# Designing a minibinder against Darcynin 1

The target is Darcynin 1, from Bacteroidota.

Target sequence: MKHTILILLNATKHWLELSRERRKQFFELEFIPIAAKFSDTINIRMFDSEAFHAKHSDFLLLEVRDLKDYYYFIEHLRDSKIYTIPYFEINDIVVGLENGFQAFEHDMK

Starting binder sequence: GESLAERRVRQLREEAEQLEAQARRMRKAAEDGDVDMASYSPLIQTINKAGNLRVQARRLAEEIEAQ

This is the structural model for those sequences.
């Protein structure tokens, strides 16, 4: 059963002041390697939301097969400039199970 | 000869290699637009698709060896 995880982000002034090239370097040198490390167990979609929401500039939507891998993914993000500068603030994390009630009813048979 | 199952493993690995090559091309593409989370999402999804195919290939290969 997969967990769906929503990570709500707000870009900080440090991110907004970066040049295009420095933003590209962050993705190429830090974010992509982290995402690739978990590419077989975590699926990531990333969205621009600043036009629709005052507090969240972006969000990540993860599909995670194993919460241990999610925990390690987050530890890698904590070691990256997302968190250490920081380039983004994590405003909230929402965890859900798609069709969780249906799966519960199946297991109670 | 190659069995049908062995052919399936090879096909999954070939498709994963094609997606990995596509991801490398996407990384080298000109960055004339915005550089943000949303602009990198297609690249990350391509990497994820390749990873998922490699998991499928590994599982099937393990099933073949268990026979």
């Amino acid at each position: 059963m997969k967990h769906t995880i929503l990570i709500l982000l707000n870009a900080t002034k440090h991110w907004l002041e970066l040049s295009r090239e420095r933003r590209k370097q962050f993705f190429e040198l830090e974010f992509i390697p982290i995402a690739a490390k978990f590419s077989d167990t975590i699926n990531i979609r990333m969205f621009d939301s600043e036009a629709f929401h005052a507090k969240h500039s972006d969000f990540l939507l993860l599909e995670v097969r194993d919460l241990k891998d999610y925990y390690y993914f987050i530890e890698h993000l904590r070691d990256s400039k997302i968190y250490t500068i920081p380039y983004f603030e994590i405003n909230d994390i929402v965890v859900g199970l798609e069709n969780g009630f249906q799966a519960f009813e199946h297991d109670m048979k | 000869g190659e069995s049908l199952a062995e052919r399936r493993v090879r096909q999954l690995r070939e498709e994963a290699e094609q997606l990995e090559a596509q991801a490398r091309r996407m990384r080298k593409a000109a960055e004339d637009g915005d550089v943000d989370m949303a602009s990198y999402s297609p690249l990350i999804q391509t990497i994820n698709k390749a990873g998922n195919l490699r998991v499928q290939a590994r599982r099937l290969a393990e099933e073949i060896e268990a026979q």

Everything said here about structures and binding comes from computation, not from measurement.

## D36S and Y40K

The first design mutates the binder at D36S and Y40K, and the pair is predicted to be strongly deleterious. Loop residue D36 lies near the like-charged target D48, while Y40, on helix 2, packs against target F27 and I32. The mutant has no reliable modelled pose. Lysine may suit that hydrophobic surface poorly, but the mutations are not tested separately. The starting design remains the running best.

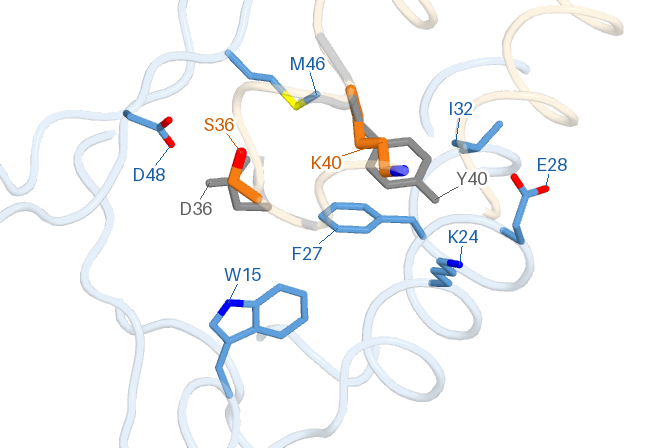
Y40K and D36S near target F27, I32 and D48, with old side chains gray, new ones orange and target residues blue. These views use one predicted model apiece and draw its polar contacts as dashes; the text follows the consensus of the predictions, so the two can differ.

## V35P and N48Q

With V35P and N48Q, predicted affinity increases. Proline keeps the binder loop against target R20, R23 and K24, gives up contact with F27, and may stiffen the turn between the helices. On helix 2, N48 hydrogen-bonds to the backbone of target I42 and I44. The longer glutamine keeps those bonds, also reaches the backbone of A35, and packs against A35 and S39.

Nearby, binder Q45 gains hydrogen bonds to target N43 and the I44 backbone, and binder R59 forms a salt bridge with target D40, although binder N52 loses its bond to N43. The richer polar network plausibly helps. Both mutations enter the running best.

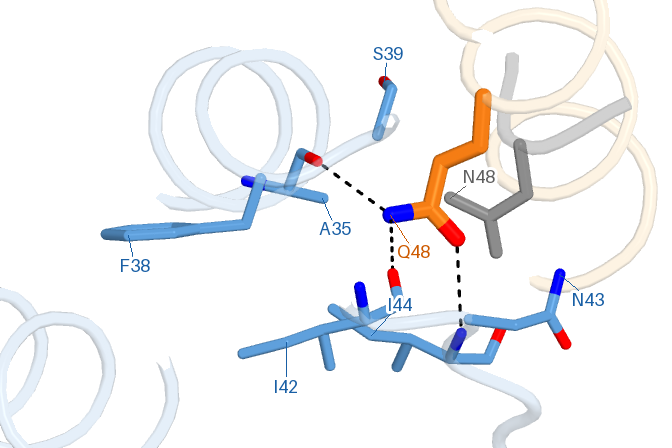
N48Q beside target A35, S39, I42 and I44.

## R27I and Y40W

R27I with Y40W is predicted to destabilize the complex severely. In the running best, R27 on helix 1 forms a salt bridge with target E28, and Y40 rests on target F27 and I32. Isoleucine cannot pair with a charge, and tryptophan may be too bulky, but no dependable pose emerges to distinguish these explanations. Neither mutation is kept.

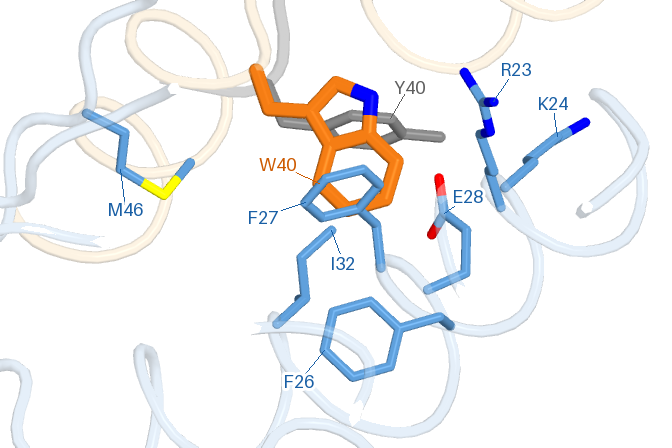
Y40W, overlaid on the earlier design's pose, near target F27, E28 and I32.

## R27A and L43A

The modelled interface deteriorates sharply with R27A and L43A. Alanine at binder position 27 loses the salt bridge and only grazes target E28. On helix 2, shortening L43 removes its packing against target I32. A new salt bridge from binder D34 to target R23 and a backbone hydrogen bond from binder E31 to target R20 apparently cannot compensate. The running best stands.

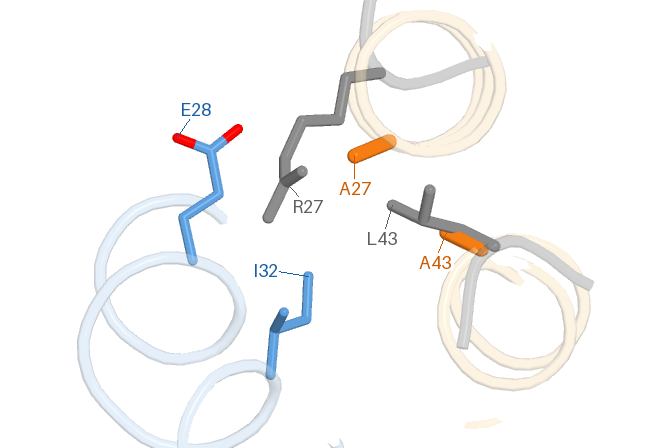
R27A and L43A opposite target E28 and I32.

## Y40F and S41L

Combining Y40F and S41L on helix 2 is predicted to be highly deleterious. Phenylalanine retains the ring that lies on target F27 and I32 but lacks the hydroxyl. Leucine replaces a small serine that packs against target M46 and hydrogen-bonds to its backbone. It cannot make that side-chain bond and may crowd the site, though the mutant's placement is too uncertain to tell. The pair is discarded.

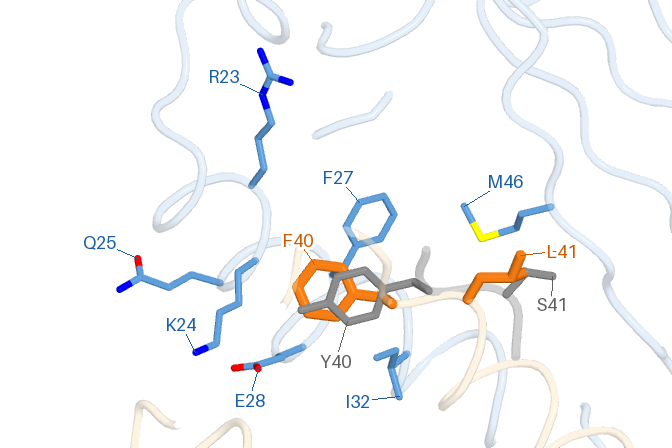
Y40F and S41L near target F27, I32 and M46.

## Y40R and N52E

Predicted affinity decreases steeply with Y40R and N52E, and no trustworthy pose is found. Arginine, like lysine earlier, puts a charge where the binder's tyrosine covers target F27 and I32. Farther along helix 2, N52 hydrogen-bonds to the backbone of target D40, and glutamate there could be repelled by the aspartate. The running best is unchanged.

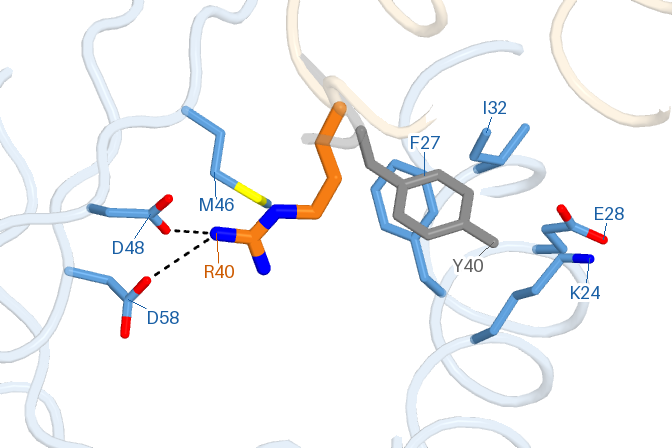
Y40R near target F27, E28 and I32.

## A38T and Q48H

The design carrying A38T and Q48H is far inferior by the score and lacks a convincing pose. Near the start of helix 2, A38 fits against target F47 and D48 and makes a backbone hydrogen bond to D48, so a branched threonine may not have room. Histidine may also be unable to reproduce the bonds from binder Q48 to the backbone of target A35, I42 and I44. Neither is carried forward.

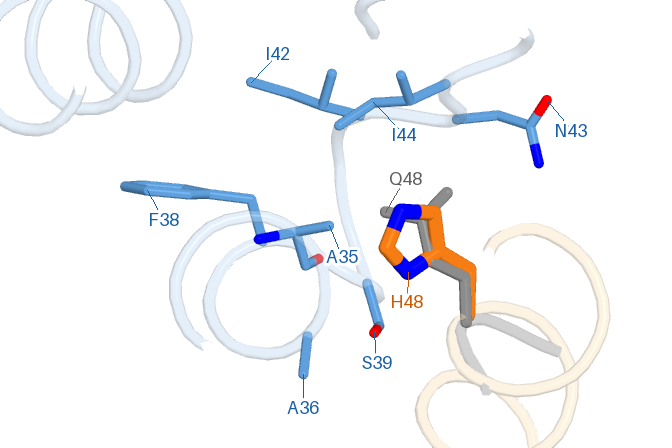
Q48H, superimposed on the earlier design's pose, beside target A35, I42 and I44.

## D34E and I44V

D34E and I44V together are predicted to stabilize the complex. In the binder loop, D34 scarcely reaches target R20, whereas the longer glutamate forms a salt bridge with it. On helix 2, valine keeps the packing of isoleucine against target F31 and M46 but gives up I32 and A35.

Binder D36, Y40 and Q48 gain packing against target D48, E28 and I44, respectively, while binder A38 leaves target F47. The salt bridge may help, as may a closer fit around the smaller valine. This design becomes the running best.

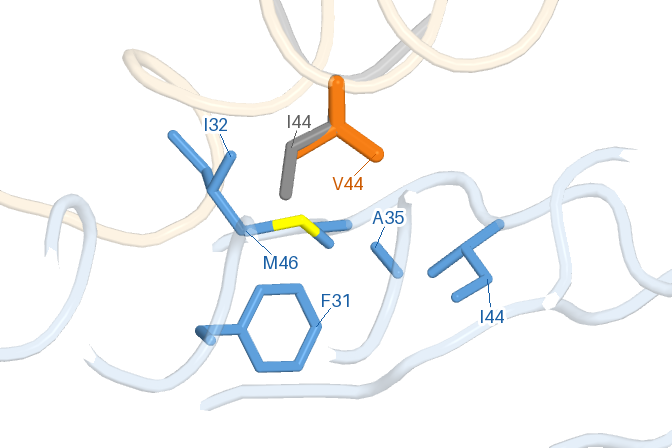
Binder mutation I44V among target F31, I32, A35 and M46.

## R27L and I47F

R27L with I47F is predicted to be very deleterious. Leucine still packs against target E28 but cannot form the salt bridge. On helix 2, phenylalanine touches target I32 as isoleucine does, yet binder Y40 shifts from target E28 and I32 toward K24, and binder N52 loses its bond to the target D40 backbone. The lost charge pair and a fit disturbed by the larger ring are both possible causes. The pair is dropped.

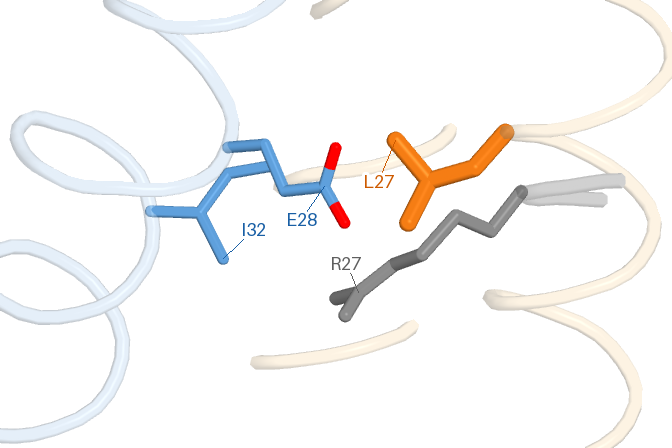
R27L beside target E28 and I32.

## E34W and L43I

E34W and L43I are predicted to be neutral as a pair. Tryptophan exchanges the salt bridge to target R20 for packing against R20 and R23, a reasonable trade because aromatic rings associate well with arginine. Isoleucine makes only marginal contact with target I32, where leucine packs. Among other shifts, binder E31 gains a salt bridge with target K24, and binder N52 loses its hydrogen bond. Gains and losses may cancel, and the running best is retained.

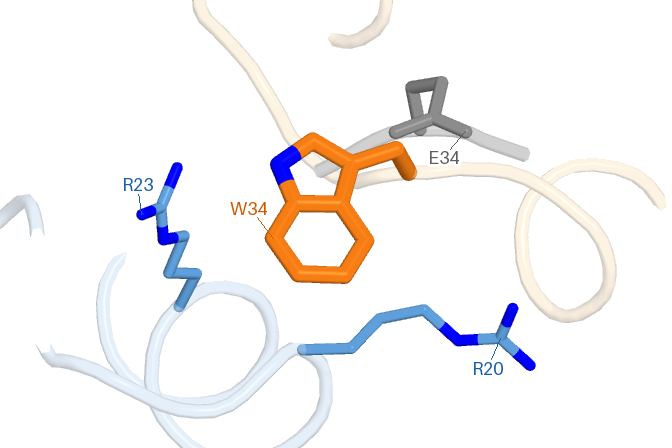
E34W beside target R20 and R23.

## Y40F and G51V

With Y40F and G51V, predicted affinity decreases. The phenylalanine stays on target F27 and I32 but exchanges contact with E28 for K24. Valine packs against target S39, which the glycine on helix 2 hardly touches. Meanwhile, binder Q48 loses packing with target I44, and binder V55 with target D40, suggesting that the added bulk nudges the helix away. Neither mutation is adopted.

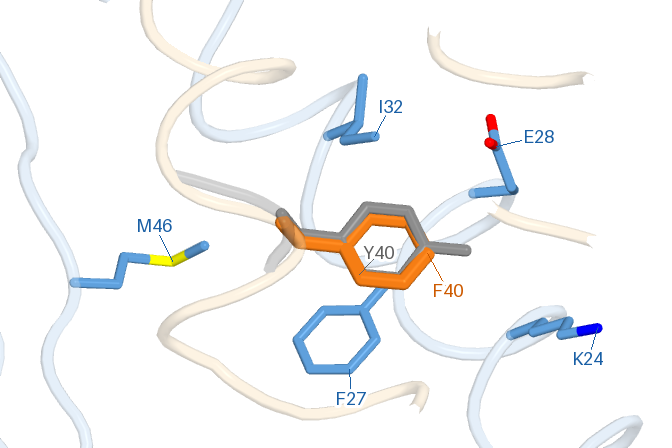
Y40F among target K24, F27, E28 and I32.

## E31Q and N52A

The modelled interface improves with E31Q and N52A. On helix 1, glutamine preserves the backbone hydrogen bond that E31 makes to target K24. Alanine gives up the bond from N52 to the target D40 backbone and only brushes S39 and D40. These contacts do not explain the gain. Alanine's preference for helices, or the removal of a negative charge near target E28, might contribute. Both mutations join the running best.

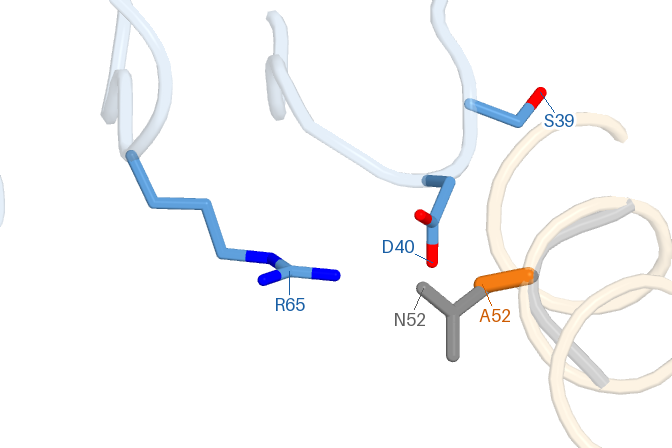
N52A near target S39, D40 and R65.

## R27V and Q31V

R27V and Q31V give a design that is inferior by the score. Valine at binder position 27 loses the salt bridge and most of its contact with target E28. At position 31, the backbone hydrogen bond moves from target K24 to R20. Binder Y40 gains a hydrogen bond to target E28, and helix 2 gains some packing, apparently too little to compensate. Valine is also a relatively poor helix former. The running best stays.

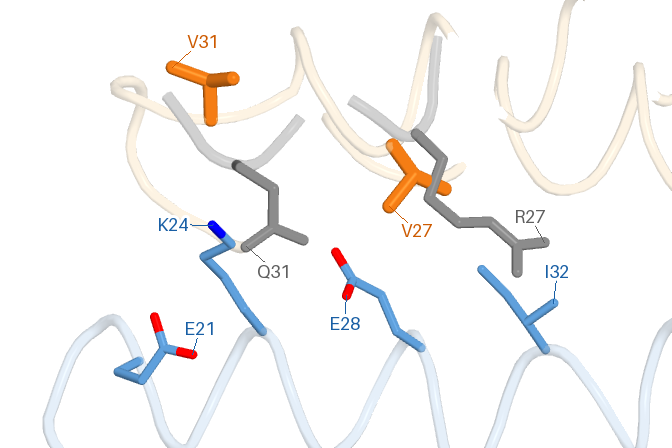
R27V and Q31V near target K24 and E28.

## A30Q and Q31Y

Predicted affinity is essentially unchanged by A30Q and Q31Y on helix 1. Position 30 only skims target K24, whether alanine or glutamine, and tyrosine retains the backbone hydrogen bond from position 31 to K24. A bond made by the main chain can survive a change of side chain, which probably explains this tolerance. The mutations are not carried forward.

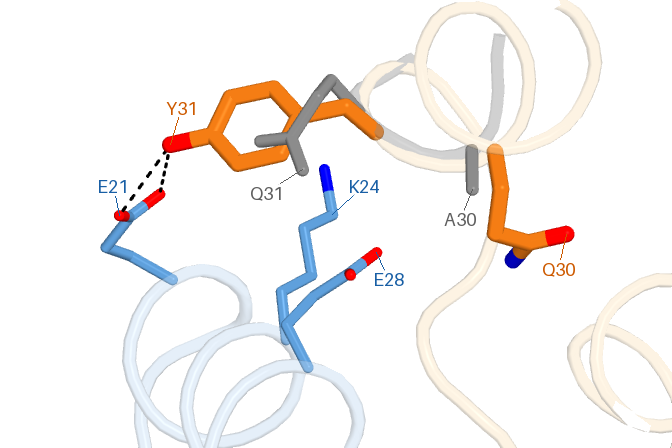
A30Q and Q31Y near target E21, K24 and E28.

## A30W and D36H

The pair A30W and D36H is predicted to destabilize the complex greatly. Tryptophan adds no substantial contact with target K24. Histidine keeps the loop's packing against target D48 and removes the like-charge pairing, yet binder Y40 loses contact with target E28, and binder V44 with target F31. These changes only partly explain so large a loss. D36 might help to shape the start of helix 2, as aspartates often do. The running best keeps A30 and D36.

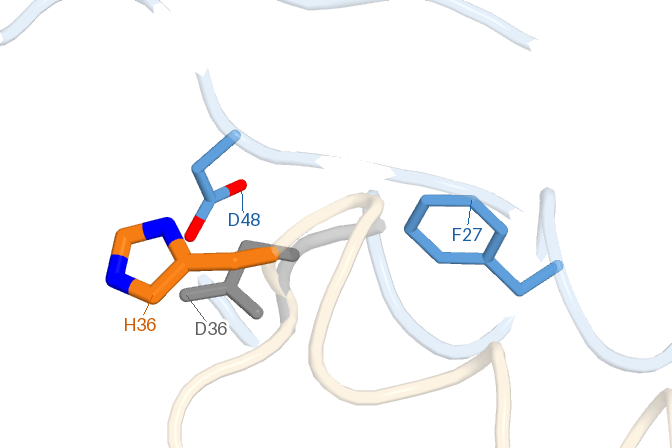
D36H near target F27 and D48.

## Y40F and Q45H

Y40F with Q45H is predicted to be deleterious. Phenylalanine again trades target E28 for K24 while remaining on F27 and I32. On helix 2, Q45 hydrogen-bonds to target N43 and the I44 backbone, whereas histidine makes only a glancing contact with N43. Binder I47 also loses its packing against target A36. The missing hydrogen bonds are a plausible cause, although Y40F may share responsibility. The pair is set aside.

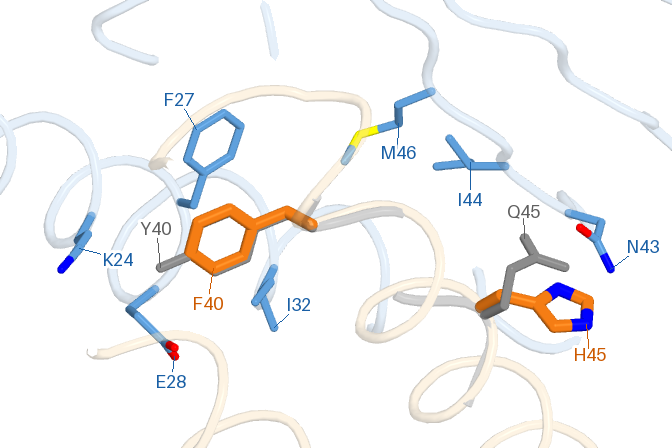
Y40F and Q45H with target F27, I32, N43 and I44.

## Q48Y and G51E

Q48Y and G51E cause a large decrease in predicted affinity, and the binder cannot be placed reliably. Tyrosine replaces the glutamine that bonds to the backbone of target A35, I42 and I44, and its rigid ring is unlikely to mimic that amide. Glutamate adds bulk and charge beside target S39, close to the acidic D40. Neither mutation is kept.

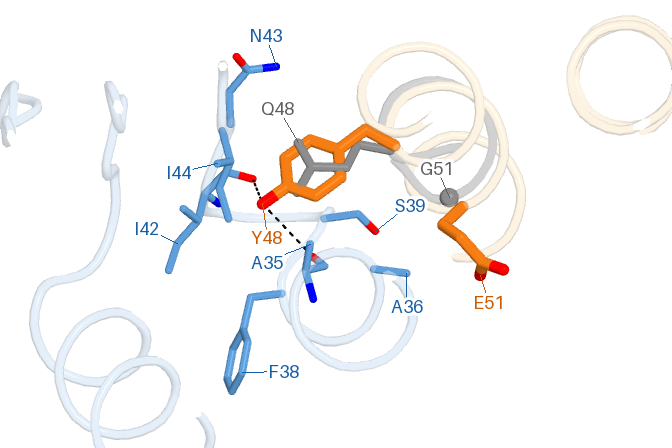
Q48Y and G51E near target A35, S39, I42 and I44.

## What the target wants from a binder

The best design overall carries E31Q, D34E, V35P, I44V, N48Q and N52A. It is far superior to the starting design by the score, and its interface is predicted with confidence.

Final binder sequence: GESLAERRVRQLREEAEQLEAQARRMRKAAQDGEPDMASYSPLVQTIQKAGALRVQARRLAEEIEAQ

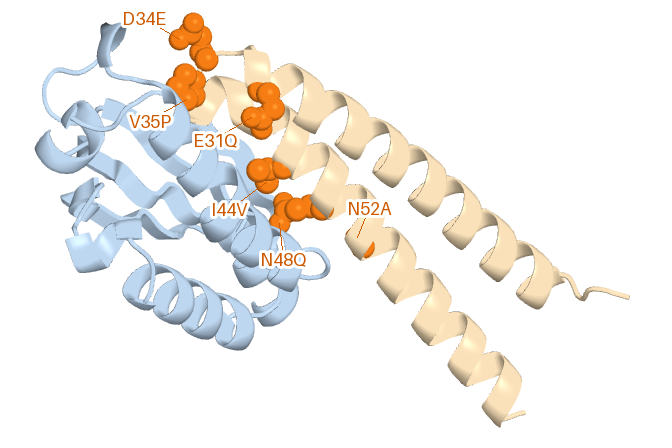
The final complex, with the target pale blue, the binder pale orange and side chains that differ from the start shown as orange spheres.

Because mutations come in pairs, the preferences at individual positions are inferences. The predictions favor a hydrophobic center on binder helix 2. M37, which is never varied, packs among target L9, F27, M46 and F88. Y40 covers target F27 and I32, while the aliphatic L43, V44 and I47 meet target F31, I32, A36 and M46. Every design that replaces Y40 fares worse, even with phenylalanine.

Alongside this center, the predictions favor polar side chains that reach the target's backbone: binder S41 to target M46, Q45 to I44, and Q48 to A35, I42 and I44. Charge pairs flank them, linking binder R27 to target E28, E34 to R20, and R59 to D40. The binder loop accommodates proline at 35 and, in one pairing, tryptophan at 34. Position 31 accepts glutamine or tyrosine, and alanine suffices at 52.

The predictions disfavor replacing binder R27 with an aliphatic residue, putting rings in place of I47 or of the glutamines at 45 and 48, and enlarging A38, S41 or G51. They also favor keeping binder D36 despite its like-charged neighbor, target D48, since both designs that remove it are predicted to bind much more weakly.